The binder covers a patch of strands and adjoining loops on a phage protein, a surface where hydrophobic side chains lie among polar and charged ones. The binder is a nanobody with three binding loops, CDR1 to CDR3, and each chain is numbered sequentially.

Target sequence: MEFNEFKDRAYFFQYINKGPYPDEEEKMKLYSCFCKIYNPSMKDREILKATESKSGLTIIVRSSKTEYLPQTNHLVKIDRGSYSDKLFNIEEIRIDTPDIGYNTVVLSEK

Starting binder: EVKLVESGGGLVQPGGSLRLSCAASGRLSRNAVMGWYRQTPGKQRDLVAGISGFGFTNYGDSVKGRFTISRDNTKNTVYLQMNSLKPEDTAVYYCAAHQSNSNINSIITYWGQGTQVTVSS

Folding the sequences together gives this model.
């Protein structure tokens, strides 16, 4: 599948605890941006296989030193119908890859 | 090390307004979420409002539409404008900063000392 435009929106979240108990977690919005969506590459599939994930996705986002930088303990939702009900973990972030000014984010379905 | 100092609490009549401020000293990441929680005796802390370093906000259901959180990243300060206050808003209000620690894949939370808000006739 070929997605050649930054037309989908990614939303980034982190969990926080509002108290000492596990069931007191809240999902807090951090950032959103447009992204390109790709099927995982061979390299990405090896990463996803190591995590025993059922399915995965790769996205590319624009980057700059003044913008949000994703971290592996952040969560992602993608605003496209086929993915709208899914929450993703971040498995890997590749800075300035494939090109300077763009970051690749490898996602696994929770 | 991050220290949080709250100010702006006090006594106010129902229907009144207060503005809370929380200044952070030390270094916070742009990815840190700052926010306000409140606690009444014998109960757990509840989220009141949160704001990311990029302006995204989160509100508890009971305060949505009445309270507004804002953030000045140049001063590392977060504000809570509290309008249409009700007696049930009476609580100790705590400022918090939630910072992601990518080295150990965890969240570190810093808490302020708290400021009392009392809404009564």
């Amino acid at each position: 599948m070929e997605f050649n435009e930054f037309k989908d929106r990614a939303y980034f979240f982190q969990y926080i605890n509002k108290g000492p108990y596990p069931d007191e977690e809240e999902k807090m919005k951090l950032y959103s941006c447009f992204c390109k969506i790709y099927n995982p590459s061979m390299k990405d599939r090896e990463i996803l296989k190591a995590t025993e994930s059922k399915s995965g996705l790769t996205i590319i986002v624009r980057s700059s030193k003044t913008e949000y930088l994703p971290q592996t303990n952040h969560l992602v939702k993608i605003d496209r119908g086929s993915y709208s009900d899914k929450l993703f973990n971040i498995e890997e972030i590749r800075i300035d890859t494939p090109d300077i000014g763009y970051n690749t984010v490898v996602l696994s379905e929770k | 090390e991050v220290k949080l100092v709250e100010s702006g609490g006090g006594l106010v009549q129902p229907g009144g307004s207060l503005r809370l401020s929380c200044a952070a000293s030390g270094r916070l990441s742009r990815n840190a979420v700052m926010g306000w929680y409140r606690q009444t005796p014998g109960k757990q802390r509840d989220l009141v409002a949160g704001i990311s370093g990029f302006g995204f906000t989160n509100y508890g259901d009971s305060v949505k539409g009445r309270f507004t959180i804002s953030r000045d990243n140049t001063k590392n300060t977060v504000y809570l404008q509290m309008n249409s206050l009700k007696p049930e808003d009476t609580a100790v209000y705590y400022c918090a900063a939630h910072q992601s620690n990518s080295n150990i894949n965890s969240i570190i939370t810093y808490w302020g000392q708290g400021t009392q808000v009392t809404v009564s006739s």

All structures and outcomes here come from computation, not from measurement. Each design is built on and compared with the reference, the best design so far, which at first is the starting binder.

As a variant of the reference, S106N is a weaker predicted binder. Ser106 in CDR3 hydrogen-bonds through its backbone to target Asn73. Asparagine has the same backbone but more bulk, which may fit poorly, although the design has no reliable bound structure to show this.

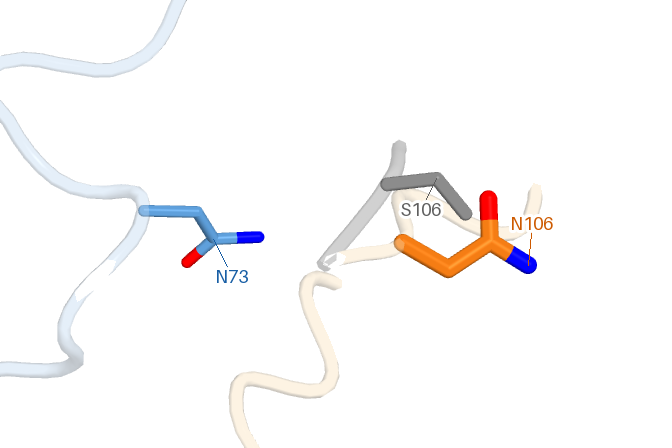
S106N beside target Asn73, with the old side chain gray, the new one orange and the target blue. Each close-up shows one of several predicted models, with close polar atoms joined by dashes; a bond that most other predictions lack is treated as absent in the text.

F54L with I107L makes predicted binding weaker. In the reference, Phe54 in CDR2 rests against target Tyr31, Glu67 and Tyr68, and Ile107 in CDR3 against target Gln14. Leucine keeps both sites hydrophobic but changes their shape. The design cannot be placed with confidence, and neither substitution can be blamed alone.

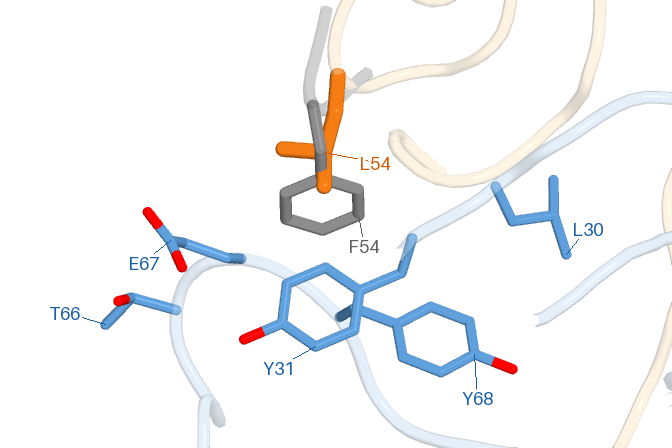
F54L with target Tyr31, Glu67 and Tyr68.

Next come F56M and N58F, and modelled binding drops sharply. In CDR2, Phe56 lies across target Lys29, Leu30 and Tyr31, while Asn58 touches target Met28 and hydrogen-bonds to the Lys29 backbone. No dependable complex emerges. Removing both a flat ring and a hydrogen-bonding amide plausibly loosens the hold on this strand.

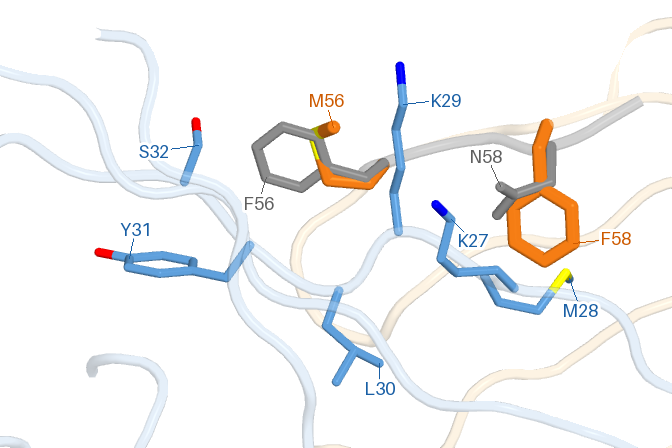
F56M and N58F laid onto the earlier design's pose, along target Lys27 to Ser32.

N105S in the binder is expected to leave affinity about the same. Asn105 in CDR3 hydrogen-bonds to target Thr72 and the Asn73 backbone. Serine instead bonds to target Asn73 through its own backbone, while binder Ser106 loses its bond there. The amide thus seems dispensable, and the reference stays.

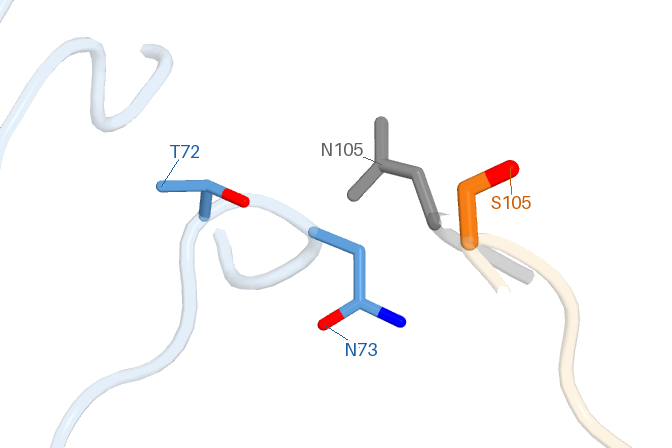
N105S with target Thr72 and Asn73.

As a variant of the reference, R30I is a stronger predicted binder. Arg30 in CDR1 only grazes target Thr66, whereas isoleucine settles against Thr66, Glu67 and Leu69. A compact, branched hydrophobic group probably suits this target loop better than a long, charged one. In the framework, Tyr37 also gains a hydrogen bond to the target's Asn17 backbone, and Leu47 meets target Ile16. R30I is carried forward.

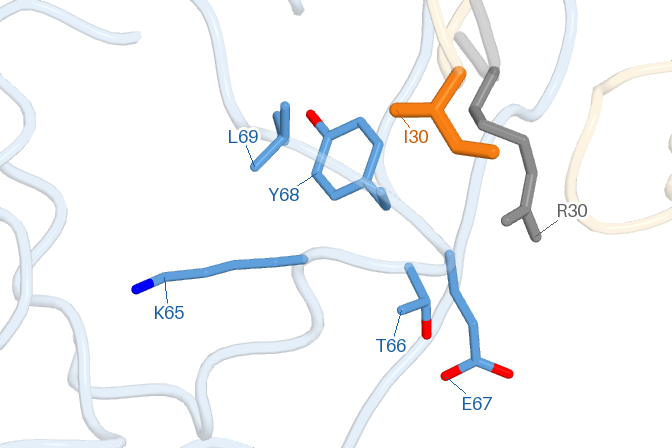
R30I beside target Lys65 to Leu69.

I30Y makes computed binding weaker than in this new reference. Tyrosine merely brushes target Glu67, and neighbouring binder Asn31 loses its contact with target Tyr68 and its bond to the Leu69 backbone. Despite gains at target Met28 and Lys29, the large ring seems to unseat CDR1.

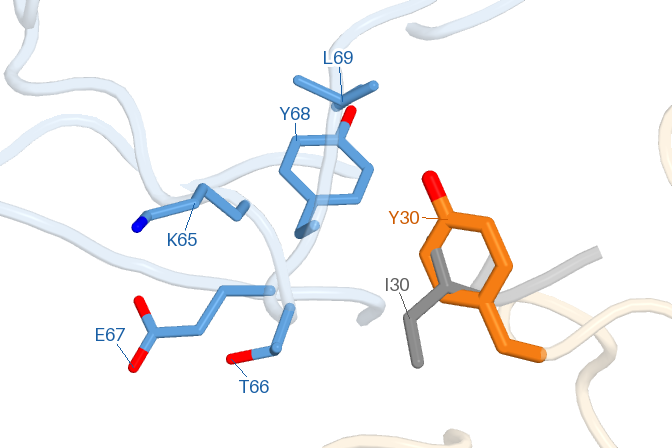
I30Y beside target Lys65 to Leu69.

With I30N and N31V, modelled binding drops. The packing of binder Ile30 disappears, as does the hold of binder Asn31 on target Tyr68 and Leu69, and neither replacement makes a lasting contact. Reversing the hydrophobic and polar characters of these neighbours apparently mismatches the target loop, though their separate costs are unknown.

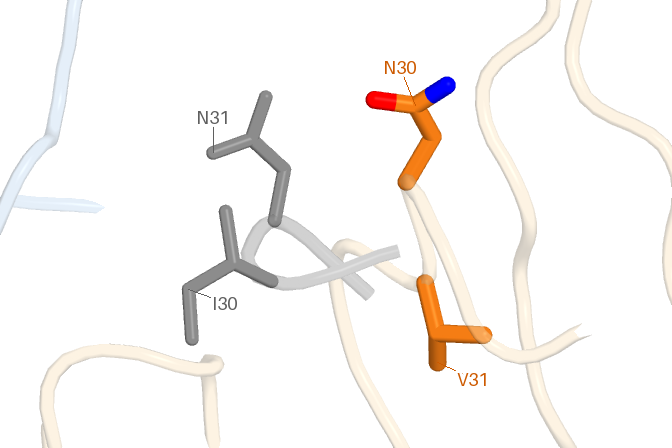
I30N and N31V, with the old binder laid onto the new pose and no target residue close enough to draw.

N31L alone is expected to lower affinity. Leucine still touches target Tyr68 but loses both packing and backbone bonding with target Leu69. Since leucine is close to asparagine in size and shape, the missing amide is the likely cause.

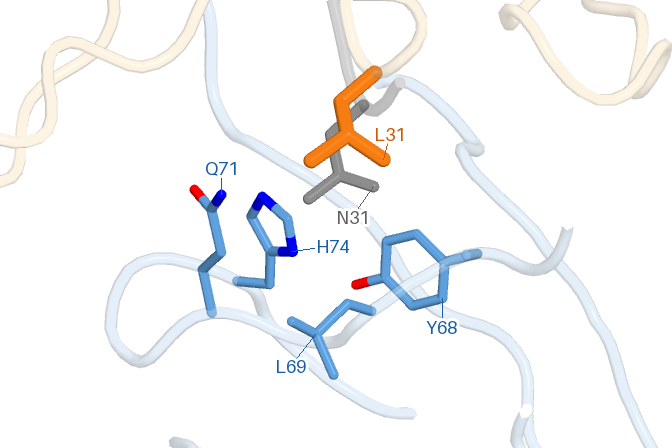
N31L with target Tyr68, Leu69, Gln71 and His74.

The design with N31I and F54L is a weaker predicted binder. Binder Ile31 scarcely reaches target Glu67 and loses the bond to the Leu69 backbone. Binder Leu54 keeps phenylalanine's contacts with target Tyr31 and Glu67, but nearby Ser52 in CDR2 loses its hydrogen bond to the target's Leu30 backbone. Either loss could contribute.

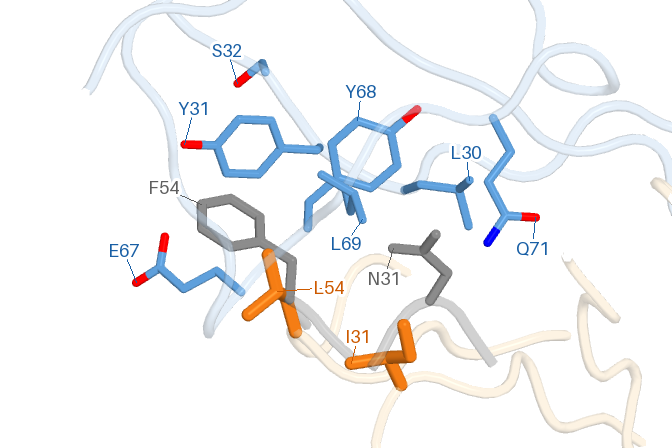
N31I and F54L with target Tyr31, Glu67, Tyr68 and Leu69.

V33L with N105A makes predicted binding weaker. Val33 in CDR1 sits against target Ile16 and Met28, and the longer leucine shifts to Met28 and Leu30. Binder Ala105 rests on target Asn73, which the reference's asparagine only skims. Lost packing on target Ile16 may matter, but binder Tyr37 picks up that contact, so the explanation is uncertain.

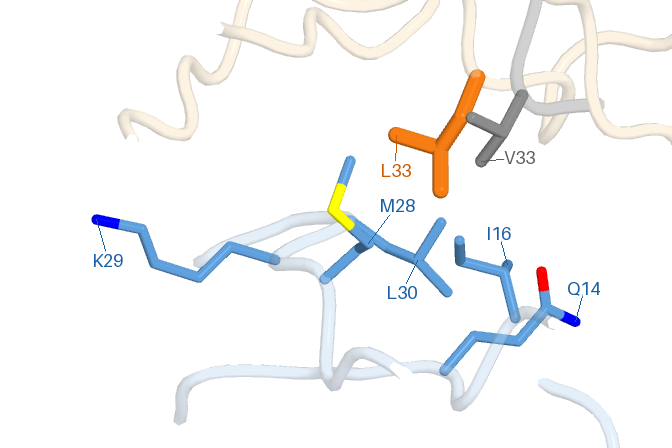
V33L with target Ile16, Met28 and Leu30.

Next are N31W and S52F, and modelled binding falls steeply. Binder Asn31 and Ser52 are small polar residues that bond to the target backbone at Leu69 and Leu30, respectively. Large rings probably crowd these sites and break the bonds, though no trustworthy complex is available to inspect.

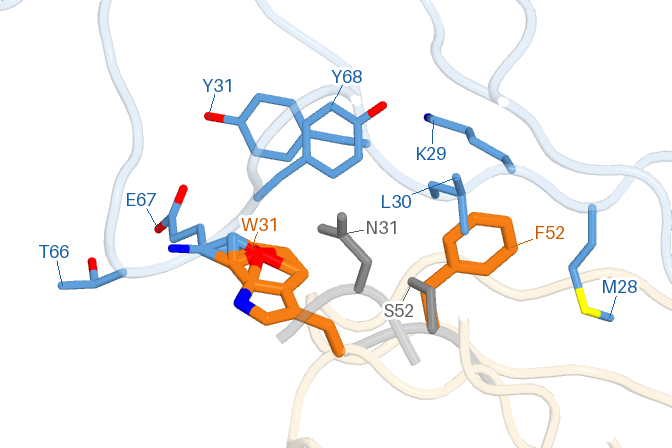
N31W and S52F with target Leu30, Tyr31, Glu67 and Tyr68.

S52M with F56W is expected to lower affinity greatly. Methionine lacks the hydroxyl that bonds to target Leu30, and tryptophan enlarges a ring already lying along target Lys29 to Ser32. The binder's placement becomes uncertain, perhaps because CDR2 has little room for extra bulk against this strand.

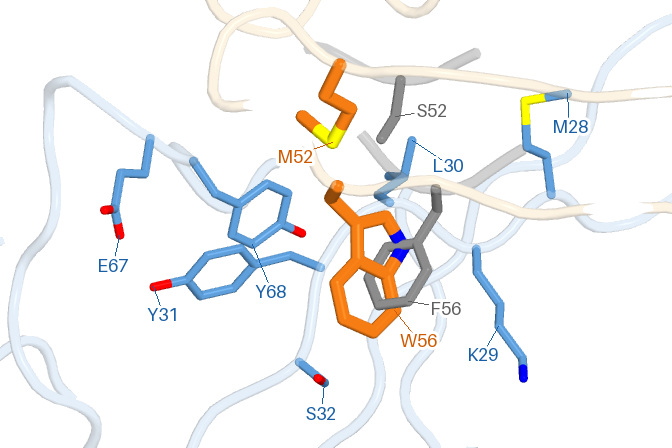
S52M and F56W along target Met28 to Ser32.

As a variant of the reference, V33S with N105H is a far weaker predicted binder. Serine puts a hydroxyl where valine meets the hydrophobic target residues Ile16 and Met28, and histidine adds a ring where contact with target Thr72 and Asn73 is marginal. Lost hydrophobic packing is a reasonable guess, but the design yields no reliable structure.

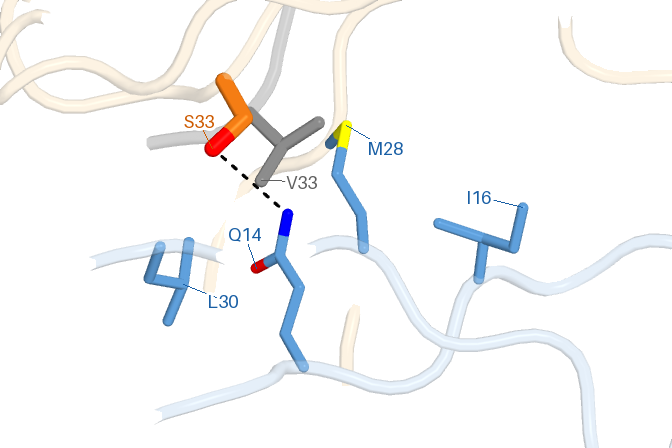
V33S with target Gln14, Ile16, Met28 and Leu30.

V33L with S100T makes computed binding weaker. Ser100 in CDR3 hydrogen-bonds to target Gln71, and threonine adds bonds to target Gln14 and Asn73. However, binder Leu33 again trades target Ile16 for Leu30, and binder Tyr37 and Asn58 lose bonds to target Asn17 and Glu26. New local bonds need not improve the whole interface.

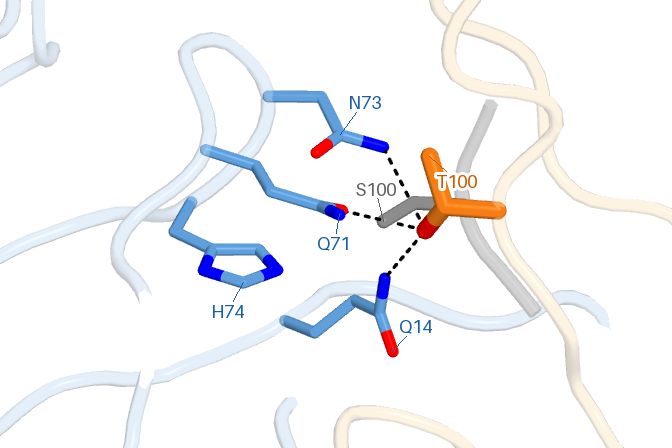
S100T with target Gln14, Gln71, Asn73 and His74.

With F56I and N105L, modelled binding drops a long way. Branched isoleucine may be unable to cover target Lys29 to Ser32 as the flat phenylalanine does, while leucine brings a hydrophobic group near the target's polar Thr72 and Asn73. The bound arrangement is unresolved, and either substitution may share the cost.

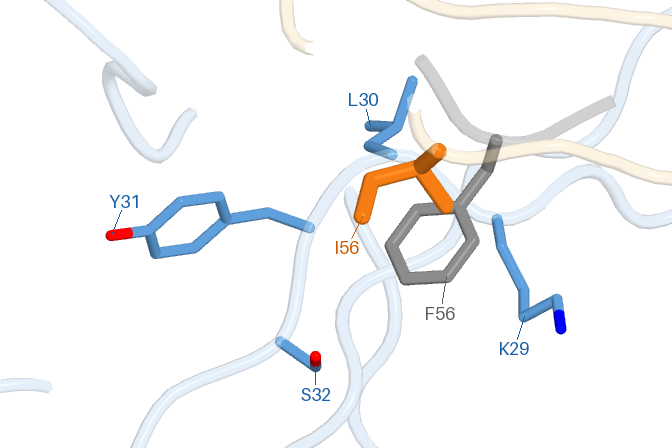
F56I along target Lys29 to Ser32.

S100Y in the binder is expected to lower affinity severely. Serine's hydrogen bond to target Gln71 gives way to ring packing on target Asn73, and binder Leu47 loses target Ile16. Tyrosine holds its hydroxyl much farther from the backbone, probably too far for this polar site.

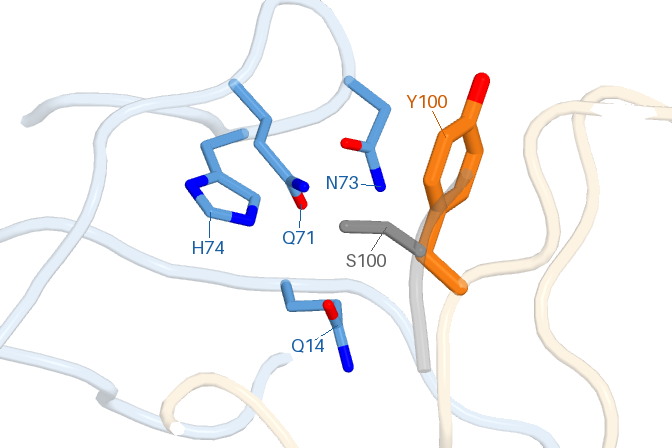
S100Y with target Gln14, Gln71, Asn73 and His74.

As a variant of the reference, I107N with I108P is a far stronger predicted binder. In CDR3, Ile107 leans on target Gln14, whereas Asn107 hydrogen-bonds to target Asn17, and binder Ser106 gains packing on target Tyr15 and Ile16. Binder position 108 makes no lasting contact before or after, though proline may help shape the loop by restricting its backbone. The gain belongs to the pair, and comes even though binder Asp46 approaches the like-charged target Glu24. Both substitutions are kept.

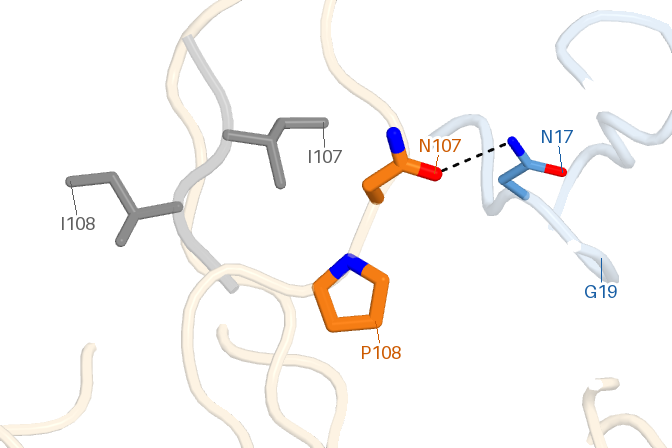
I107N and I108P near target Asn17 and Gly19, with the old binder laid onto the new pose.

The best design overall carries R30I, I107N and I108P. It is predicted to bind far better than the start, with moderate confidence in its modelled interface.

Final binder: EVKLVESGGGLVQPGGSLRLSCAASGRLSINAVMGWYRQTPGKQRDLVAGISGFGFTNYGDSVKGRFTISRDNTKNTVYLQMNSLKPEDTAVYYCAAHQSNSNINSNPTYWGQGTQVTVSS

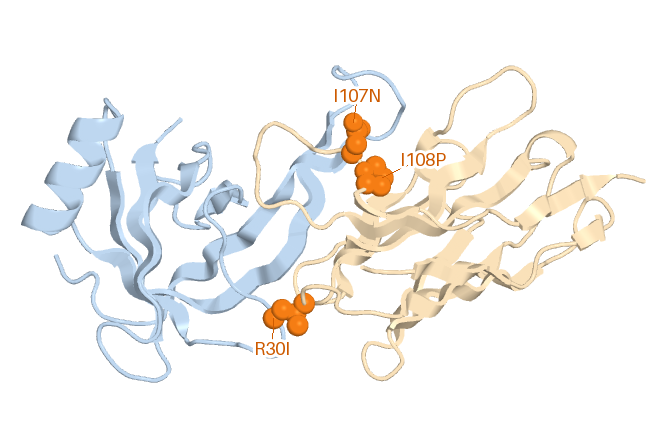
The final complex, with the target pale blue, the binder pale orange and side chains that differ from the start as orange spheres.

Against the target loop around Glu67 to Leu69, the predictions favor a branched hydrophobic residue at binder position 30, followed by an asparagine that bonds to the backbone. Along the target strand from Met28 to Ser32, they favor keeping the binder's compact Val33, polar Ser52 and Asn58, and aromatic Phe54 and Phe56, although that evidence comes only from paired substitutions. In CDR3, they favor a small polar residue at 100, serine at 106, and Asn107 together with Pro108, an arrangement that engages target Tyr15 to Asn17. Binder position 105 accepts serine in the starting design. The changes to avoid are large rings at binder positions 30 and 100, hydrophobic replacements for Asn31 and, less certainly, added bulk at Ser52.